Student: The site on this hydrogenase maturation protease mixes hydrophobic patches with charged side chains. How can a nanobody cover the former without leaving the latter unpaired?

The target: MTSVLVGGVGELYQGDLDLGRLAVERLASEELGEGVLVEELHYGAVAVAQRLEDLRPDLLILVGAVARGREPGSVERRHLEPIPLDTAEFQAAIGDAVTGYVGIDLVVEVASGFGALPSRTVTIEVEPARVEPSEELSPEATAGLEQALELVRTELARARPGSGAAPPAGGPSPSPARASRPSTS

The starting nanobody: QVQLQESGGGLVQAGGSLRLSCAASGQTEGILVTGWFRQAPGKEREFVALILGLTGFTYYADSVQGRFTISRDNAETTVYLQMNSLKPEDTAVYYCAAELGWPSRKPESYDYWGQGTQVTVSS

A model of the two together, with the target as the first chain:
């Protein structure tokens, strides 16, 4: 039984957008605790939603680079508020879903429409500095990756039974780090 | 930066129809949700409808389900609210709002707002 899924989301060989895969690569070699699965979510958003339906984790942590207009390299953790969608109606309407590599936002929309998005879903987002084709992260995204990994480890520690950590309760608080956007916590 | 401009408000008799528009300008390619909210005098701003930016899926408040339709144009720069079978209790200032993150029914989760357009439904 998988209690936590840590999903890395990104675009292979697209510079900083590959951050989610690299996060999974780093975490896969770590002892993360019982019931924790770490996985690249590199296939189509519908297939990801179906994977989530199969796993039904108690907690989903999505990690990746997402452009939001924040300072490059900044990292934000968000707890996502679920929206109750009619899954049959959504599936009938989803003919335009992207089948290639997808970002966090499309994964969340599609999984939510399938009724597969866990009620406890956290995103850990790094603002990219550079999205041109490259196998290397920018210096900003490299630093952001390290911060994102620490946030993942913190969320995992909070999810363990009997820990002294506060429950993961970060509601829909917007990041204060988004440069072009006022805080909406 | 995103700027939103509503239009299409006005006075209409009960049972009538009105179509509101929300034109977005600026850095619009990052908008993940556009929503409509309304505020009657002395009441809190309440959710009406939203449309998801990537899939185009829609969600409605119970009070307007079946009467209102949110949609967007082919270029996805203008969002519409078609309001049919209007009732006096639909009288309010209608606001469009946009968000670059995960959508919400709560007004405080939206960063960008239009100025509002008055809809008045006479009995």

Tutor: The structures and binding effects here are computed estimates that await experimental confirmation. Numbering runs sequentially along each chain, not by an antibody scheme. Each step alters the baseline, the best nanobody so far.

Student: Glycine 53, in CDR2, grazes target Glu109. Is binding up, down or flat after changing it to serine?

Tutor: Predicted binding is down, so the baseline stands. No reliable pose emerges, leaving no contacts to explain why.

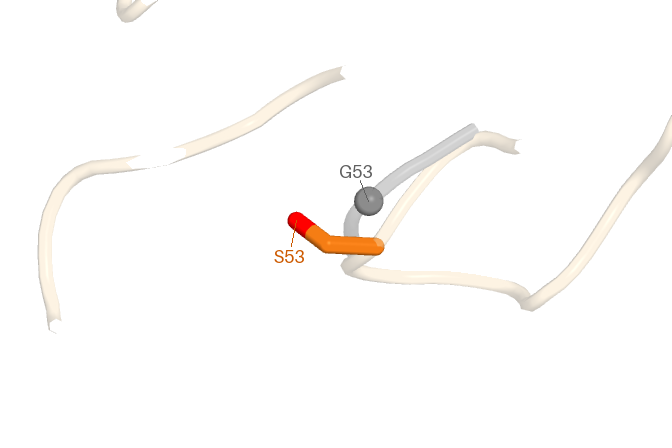
Glycine 53 to serine, old side chain gray and new orange, with no target residue (blue in other close-ups) near enough to draw. Only one of the repeated predictions is pictured each time, with dashes for its possible hydrogen bonds; the discussion ignores those that don't recur across predictions.

Student: Leucine 52 in CDR2 rests against target Glu109. Would you expect a change to glycine to help?

Tutor: Yes, it should help greatly, and it becomes the baseline. Gly52 makes no steady contact, but the binder shifts: its Phe57 meets target Glu109, and its Trp102 and Arg105 gain hydrogen bonds to target Arg78 and Pro82. Its Leu54 and Pro103 lose some packing. Removing bulk may let the loops settle better.

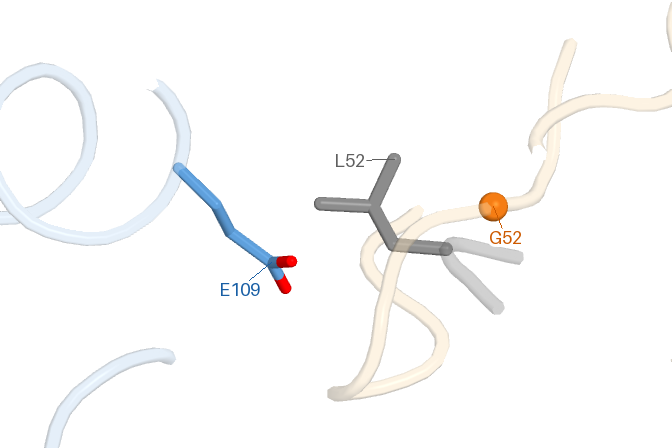
Leucine 52 to glycine, beside target Glu109.

Student: In CDR3, Gly101 grazes target Arg68 and Arg78. Trp102 lies against target Leu80, Ile83, Val108, Glu109 and Ser112, and hydrogen-bonds to Arg78 and Glu81. Does changing glycine 101 to serine and tryptophan 102 to phenylalanine damage binding?

Tutor: It does; predicted binding suffers badly. In a shifted pose, Ser101 hydrogen-bonds to target Arg78, while Phe102 touches only target Val108. The smaller ring may be responsible, though this pair cannot isolate it.

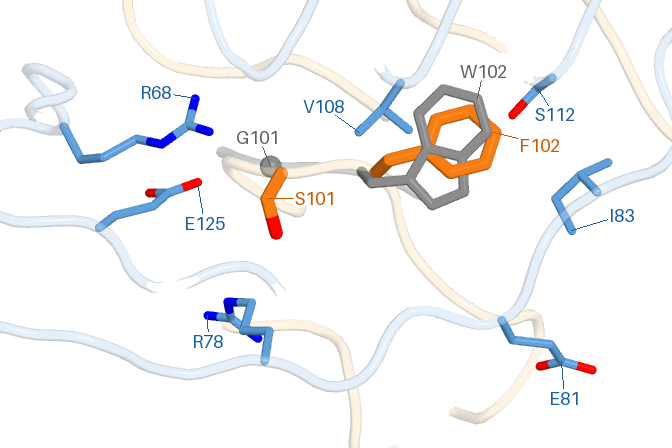
Glycine 101 to serine and tryptophan 102 to phenylalanine, near target Arg78, Glu81 and Val108.

Student: Binder Tyr59 lies on target Ile83 and Pro84, Glu99 forms a salt bridge with target Arg78, and Ser104 hydrogen-bonds to target Glu81. Where does binding go with tyrosine 59 to leucine, glutamate 99 to aspartate and serine 104 to histidine?

Tutor: Down, in the prediction. The pose moves, Leu59 keeps both partners, and His104 touches target Glu81 without the hydrogen bond. Asp99 loses the salt bridge, perhaps because it is shorter, and binder Trp102 also releases target Arg78.

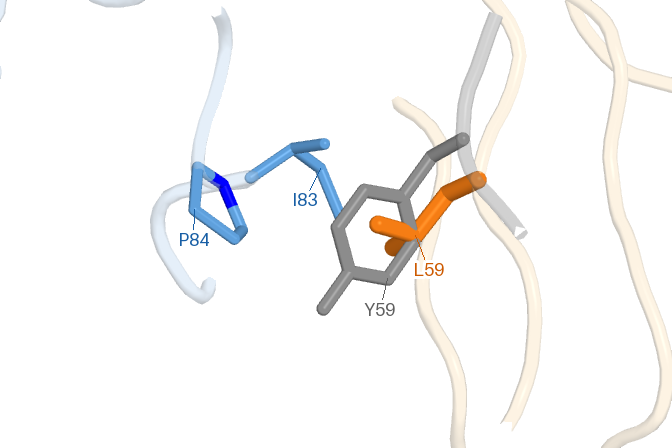
Tyrosine 59 to leucine, beside target Ile83 and Pro84.

Student: Should glycine 53 to lysine, phenylalanine 57 to arginine and leucine 100 to tryptophan help? Gly53 skims target Glu109, Phe57 covers target Leu85 and Glu109, and Leu100 holds target Arg68 by packing and a backbone hydrogen bond.

Tutor: No, they should greatly hinder engagement, and no dependable pose forms. Added bulk or charge beside a hydrophobic patch could contribute.

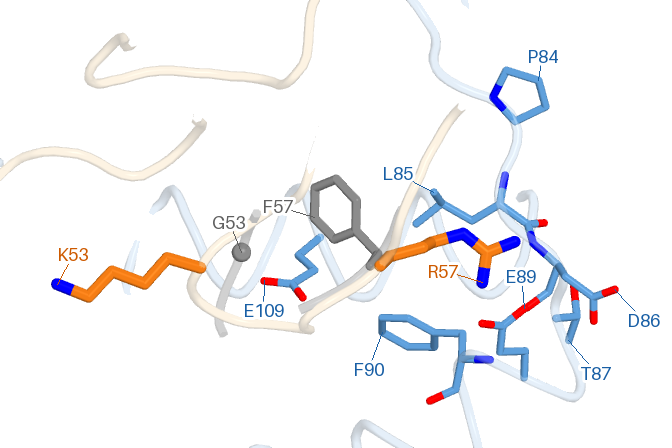
Phenylalanine 57 to arginine and glycine 53 to lysine, overlaid on the earlier pose near target Leu85 and Glu109.

Student: With Gly52 now beside it, Gly53 still skims target Glu109. Does glycine 53 to serine damage binding here?

Tutor: It does; predicted binding suffers severely. The binder cannot be placed with confidence, so the cause stays unclear.

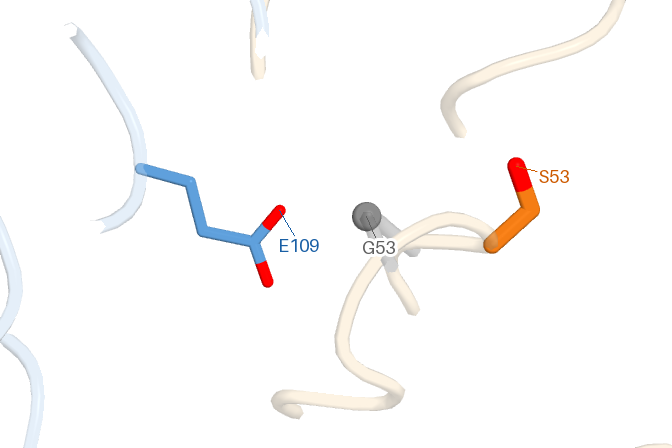
Glycine 53 to serine, overlaid on the earlier pose beside target Glu109.

Student: Is binding up, down or flat with glycine 53 to alanine and glycine 101 to arginine? The first brushes target Glu109, the second target Arg68 and Arg78.

Tutor: Far down, as modelled, without a settled pose. Arginine might repel those target arginines, but the alanine could matter too.

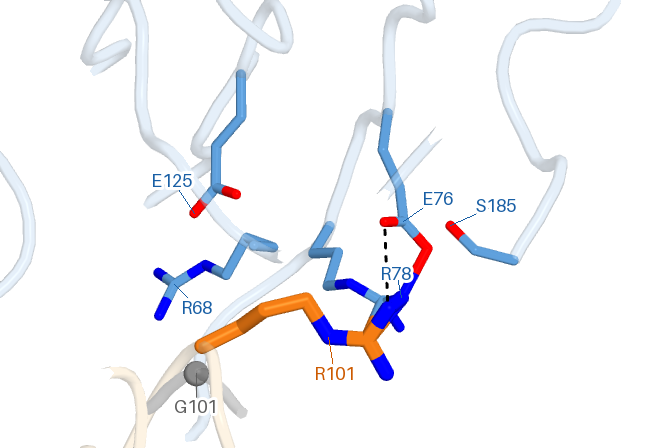
Glycine 101 to arginine, near target Arg68, Arg78 and Glu125.

Student: Would tryptophan 102 to phenylalanine help alone? Trp102 spans the target patch around Ile83 and Val108, bonding to Arg78 and Glu81.

Tutor: No, it should hinder engagement. The binder moves, and although its Pro103 and Lys106 gain contacts, Phe102 reaches only target Leu80 and Thr123. Phenylalanine is smaller and lacks the ring NH that can bond to the target's Glu81 backbone, which probably explains the loss.

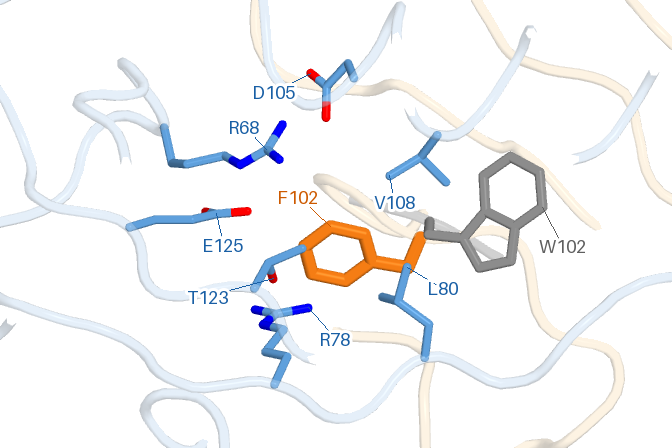
Tryptophan 102 to phenylalanine, near target Leu80, Val108 and Thr123.

Student: Thr55 in CDR2 touches target Phe90, Ala93 and Ile94, and hydrogen-bonds to Glu109 through both backbone and side chain. Does threonine 55 to phenylalanine damage binding?

Tutor: It doesn't; predicted binding is about the same, and the baseline keeps threonine. Phe55 retains the backbone bond and lies against target Phe90, Ile94, Leu106 and Glu109 in a shifted pose. Extra packing may offset losing the hydroxyl and binder Trp102's bond to target Arg78.

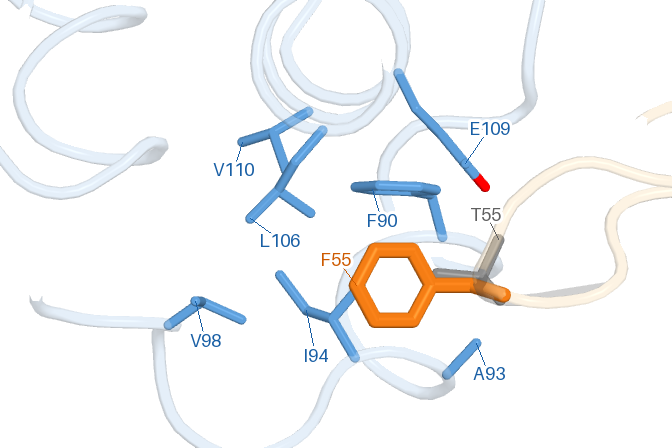
Threonine 55 to phenylalanine, among target Phe90, Ile94, Leu106 and Glu109.

Student: Binder Gly52 has no steady partner, Leu100 holds target Arg68, and Asp111 pairs with target Arg70. Which way does binding go with glycine 52 to leucine, leucine 100 to tyrosine and aspartate 111 to alanine?

Tutor: Sharply down, by prediction, with no trustworthy pose. Reversing the helpful glycine change and removing a salt bridge are both plausible causes.

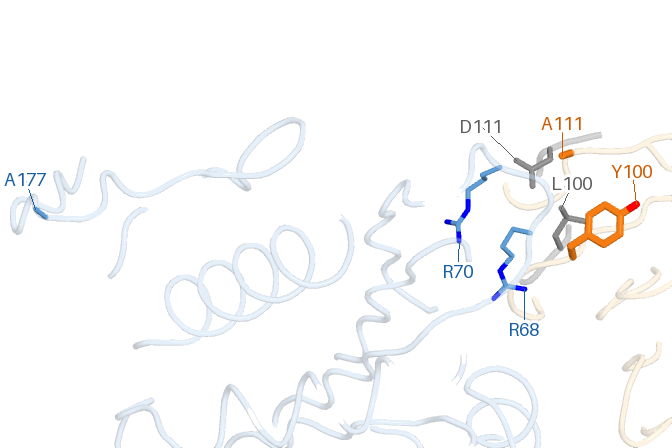
Leucine 100 to tyrosine and aspartate 111 to alanine, near target Arg68 and Arg70.

Student: Would threonine 55 to proline, tryptophan 102 to phenylalanine and serine 109 to arginine help? Thr55 bonds to target Glu109, Trp102 covers the target's Ile83 patch, and binder Ser109 has no steady contact.

Tutor: No, they should hinder engagement severely, and the pose is unresolved. Phe102 is already unfavorable alone, and proline, lacking a backbone NH and a hydroxyl, probably forfeits the bonds to target Glu109.

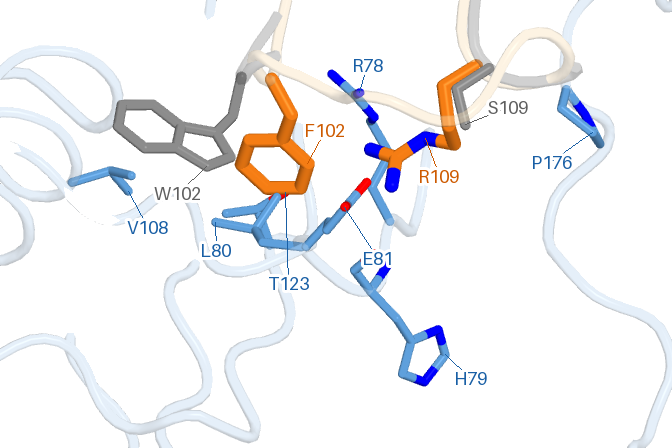
Tryptophan 102 to phenylalanine and serine 109 to arginine, overlaid on the earlier pose near target Arg78, Leu80 and Val108.

Student: Do valine 33 to alanine, glycine 53 to serine and leucine 100 to tyrosine damage binding? Val33 in CDR1 has no steady partner, Gly53 skims target Glu109, and Leu100 holds target Arg68.

Tutor: They don't; predicted binding improves, and all three enter the baseline. The pose shifts, with Tyr100 lying against target Arg68 and bonding through its backbone to target Arg78. Ala33 and Ser53 gain no contacts. An aromatic ring suits arginine's flat charged group, but no single change can take the credit. Serine's effect at 53 apparently depends on its surroundings.

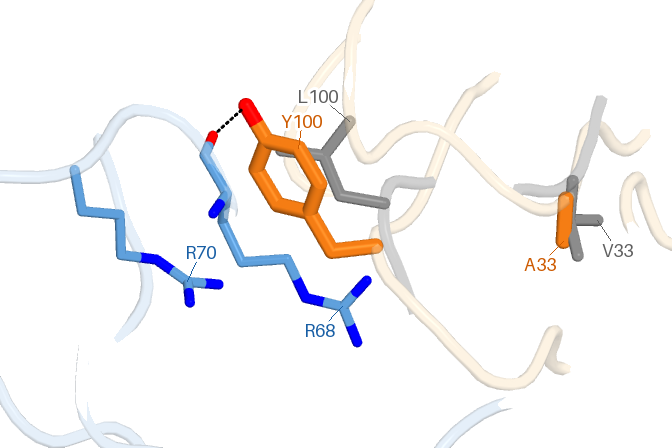
Leucine 100 to tyrosine and valine 33 to alanine, with target Arg68 and Arg70.

Student: Binder Leu32 has no steady contact, and Leu50 grazes target Ile83. Up, down or flat after leucine 32 to isoleucine and leucine 50 to isoleucine?

Tutor: Up, in the prediction, and both carry forward. Ile32 meets target Asp105, while Ile50 still only grazes its neighbor. Binder Tyr59 reaches target Leu85, and Tyr100 trades packing against target Arg68 for a backbone hydrogen bond. Branching nearer the backbone may reseat the loops.

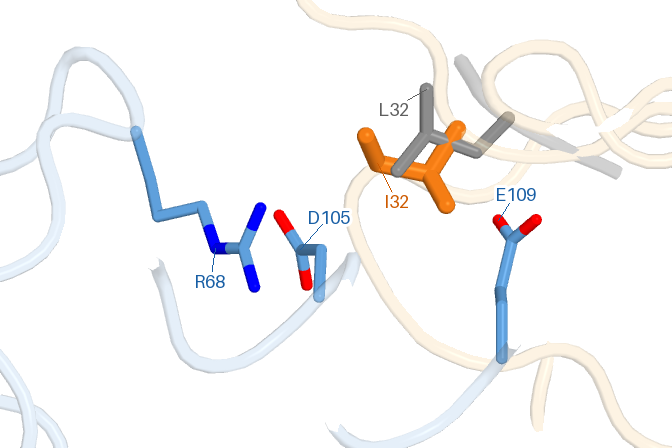
Leucine 32 to isoleucine, near target Arg68, Asp105 and Glu109.

Student: Should threonine 58 to valine, proline 103 to valine and tyrosine 110 to glutamine help? Thr58 brushes target Leu85 and Glu89, Pro103 brushes target Ile83, and Tyr110 has no steady partner.

Tutor: No, they should hinder engagement greatly, leaving no clear pose. Such slight contacts don't explain that; these residues may support loop shape.

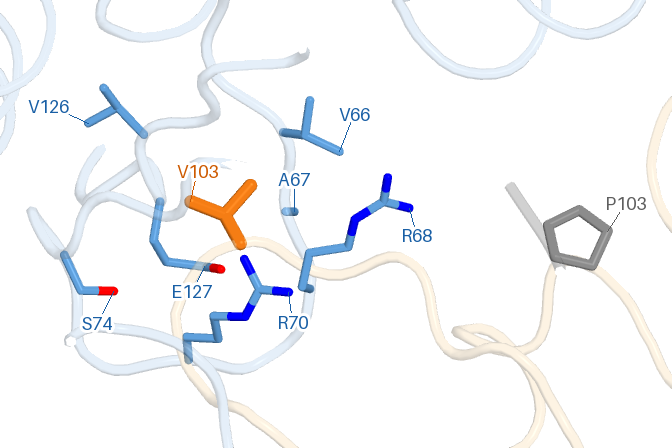
Proline 103 to valine, overlaid on the earlier pose, with target Arg68 and Arg70.

Student: Binder Tyr59 covers target Ile83, Pro84 and Leu85, and Gly101 skims target Arg68, Arg78 and Asp105. Binder Arg105 makes a salt bridge to target Glu81 and hydrogen bonds to it and Pro82. Do tyrosine 59 to threonine, glycine 101 to tyrosine and arginine 105 to leucine damage binding?

Tutor: They do; predicted binding suffers heavily. Thr59 still contacts the same stretch and binder Tyr101 meets both arginines, but Leu105 merely touches target Pro84, and Trp102 releases target Arg78. The lost polar contacts probably outweigh the new packing.

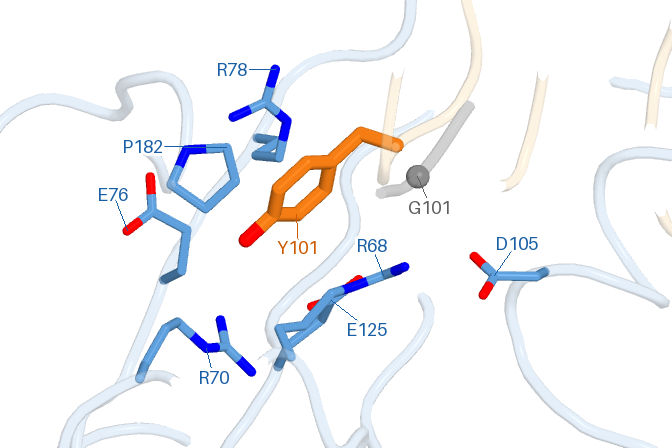
Glycine 101 to tyrosine, near target Arg68, Arg78 and Asp105.

Student: Ser104 in CDR3 hydrogen-bonds to target Glu81. Where does binding go after serine 104 to phenylalanine?

Tutor: Far down, as computed, with no reliable placement. Both histidine and phenylalanine appear in poorer designs, suggesting that a small hydroxyl suits this carboxylate.

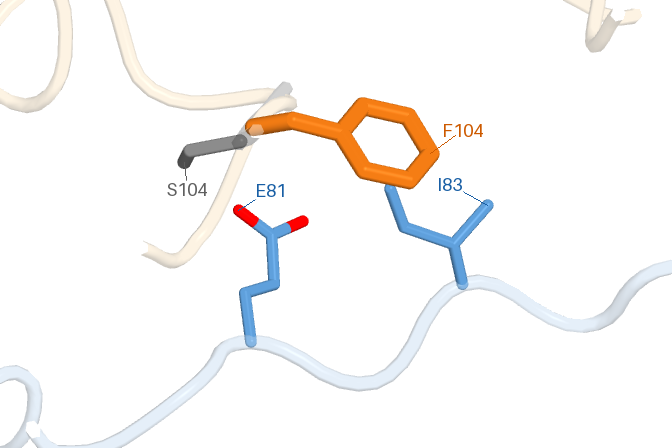
Serine 104 to phenylalanine, overlaid on the earlier pose beside target Glu81 and Ile83.

Student: Would glycine 101 to glutamate, arginine 105 to phenylalanine and lysine 106 to arginine help? Gly101 skims target Arg68, Arg78 and Asp105, Arg105 grips target Glu81 and Pro82, and Lys106 grazes that glutamate.

Tutor: No, they should strongly hinder engagement. No convincing pose appears, though losing the arginine's salt bridge is a plausible contributor.

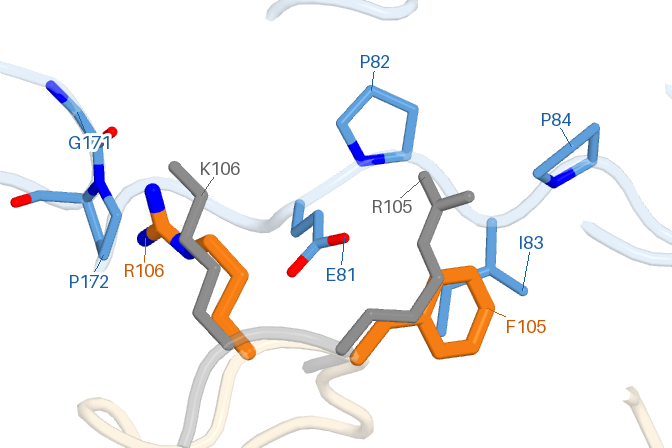
Arginine 105 to phenylalanine and lysine 106 to arginine, overlaid on the earlier pose near target Glu81 and Pro82.

Student: Leu54 in CDR2 nestles against target Asp105, Leu106 and Glu109. Does leucine 54 to phenylalanine damage binding?

Tutor: It does; predicted binding suffers greatly, and the pose becomes uncertain. A rigid ring may not fit against this helix.

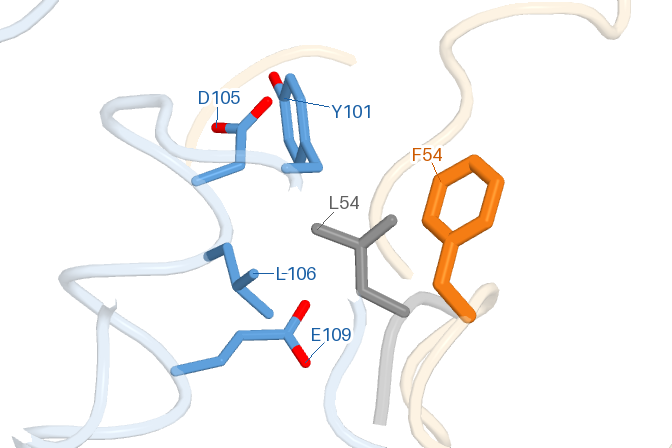
Leucine 54 to phenylalanine, overlaid on the earlier pose near target Asp105, Leu106 and Glu109.

Student: Which design is best overall?

Tutor: The one carrying Ile32, Ala33, Ile50, Gly52, Ser53 and Tyr100. It is predicted to bind far better than the start, with a confidently modelled interface.

Its sequence: QVQLQESGGGLVQAGGSLRLSCAASGQTEGIIATGWFRQAPGKEREFVAIIGSLTGFTYYADSVQGRFTISRDNAETTVYLQMNSLKPEDTAVYYCAAEYGWPSRKPESYDYWGQGTQVTVSS

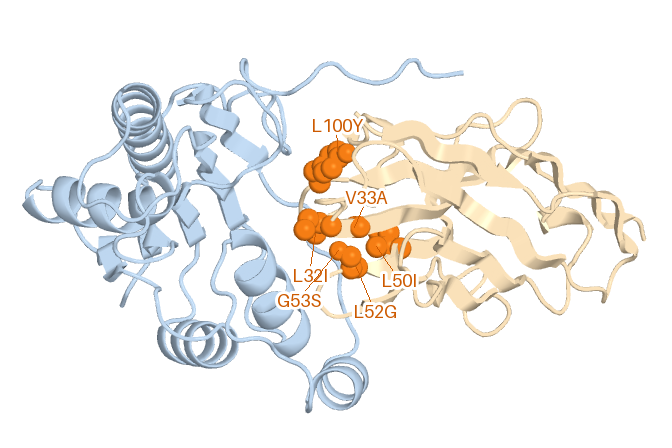
The final complex, with the target pale blue, the binder pale orange and side chains that differ from the start as orange spheres.

Student: So what does this target want from a binder?

Tutor: The predictions favor hydrophobic cover edged with polar partners. In CDR2, that means leucine at 54 against the target's Leu106 helix, and aromatic rings at 57 and 59 over target Ile83 to Leu85 and Phe90. Position 55 accepts threonine or phenylalanine, both keeping a backbone bond to target Glu109.

In CDR3, they favor tryptophan at 102 for its broad ring and hydrogen bonding, Ser104 and Arg105 to partner target Glu81, and acidic Glu99 and Asp111 opposite target Arg78 and Arg178. The backbone of binder Tyr100 holds target Arg68.

They also favor glycine over leucine at 52, while serine at 53 appears in a better design only alongside other changes. They argue against phenylalanine at 54, 102 or 104. Less certainly, because those changes come in groups, they discourage replacing Gly101 or Pro103, or removing the binder's salt bridges.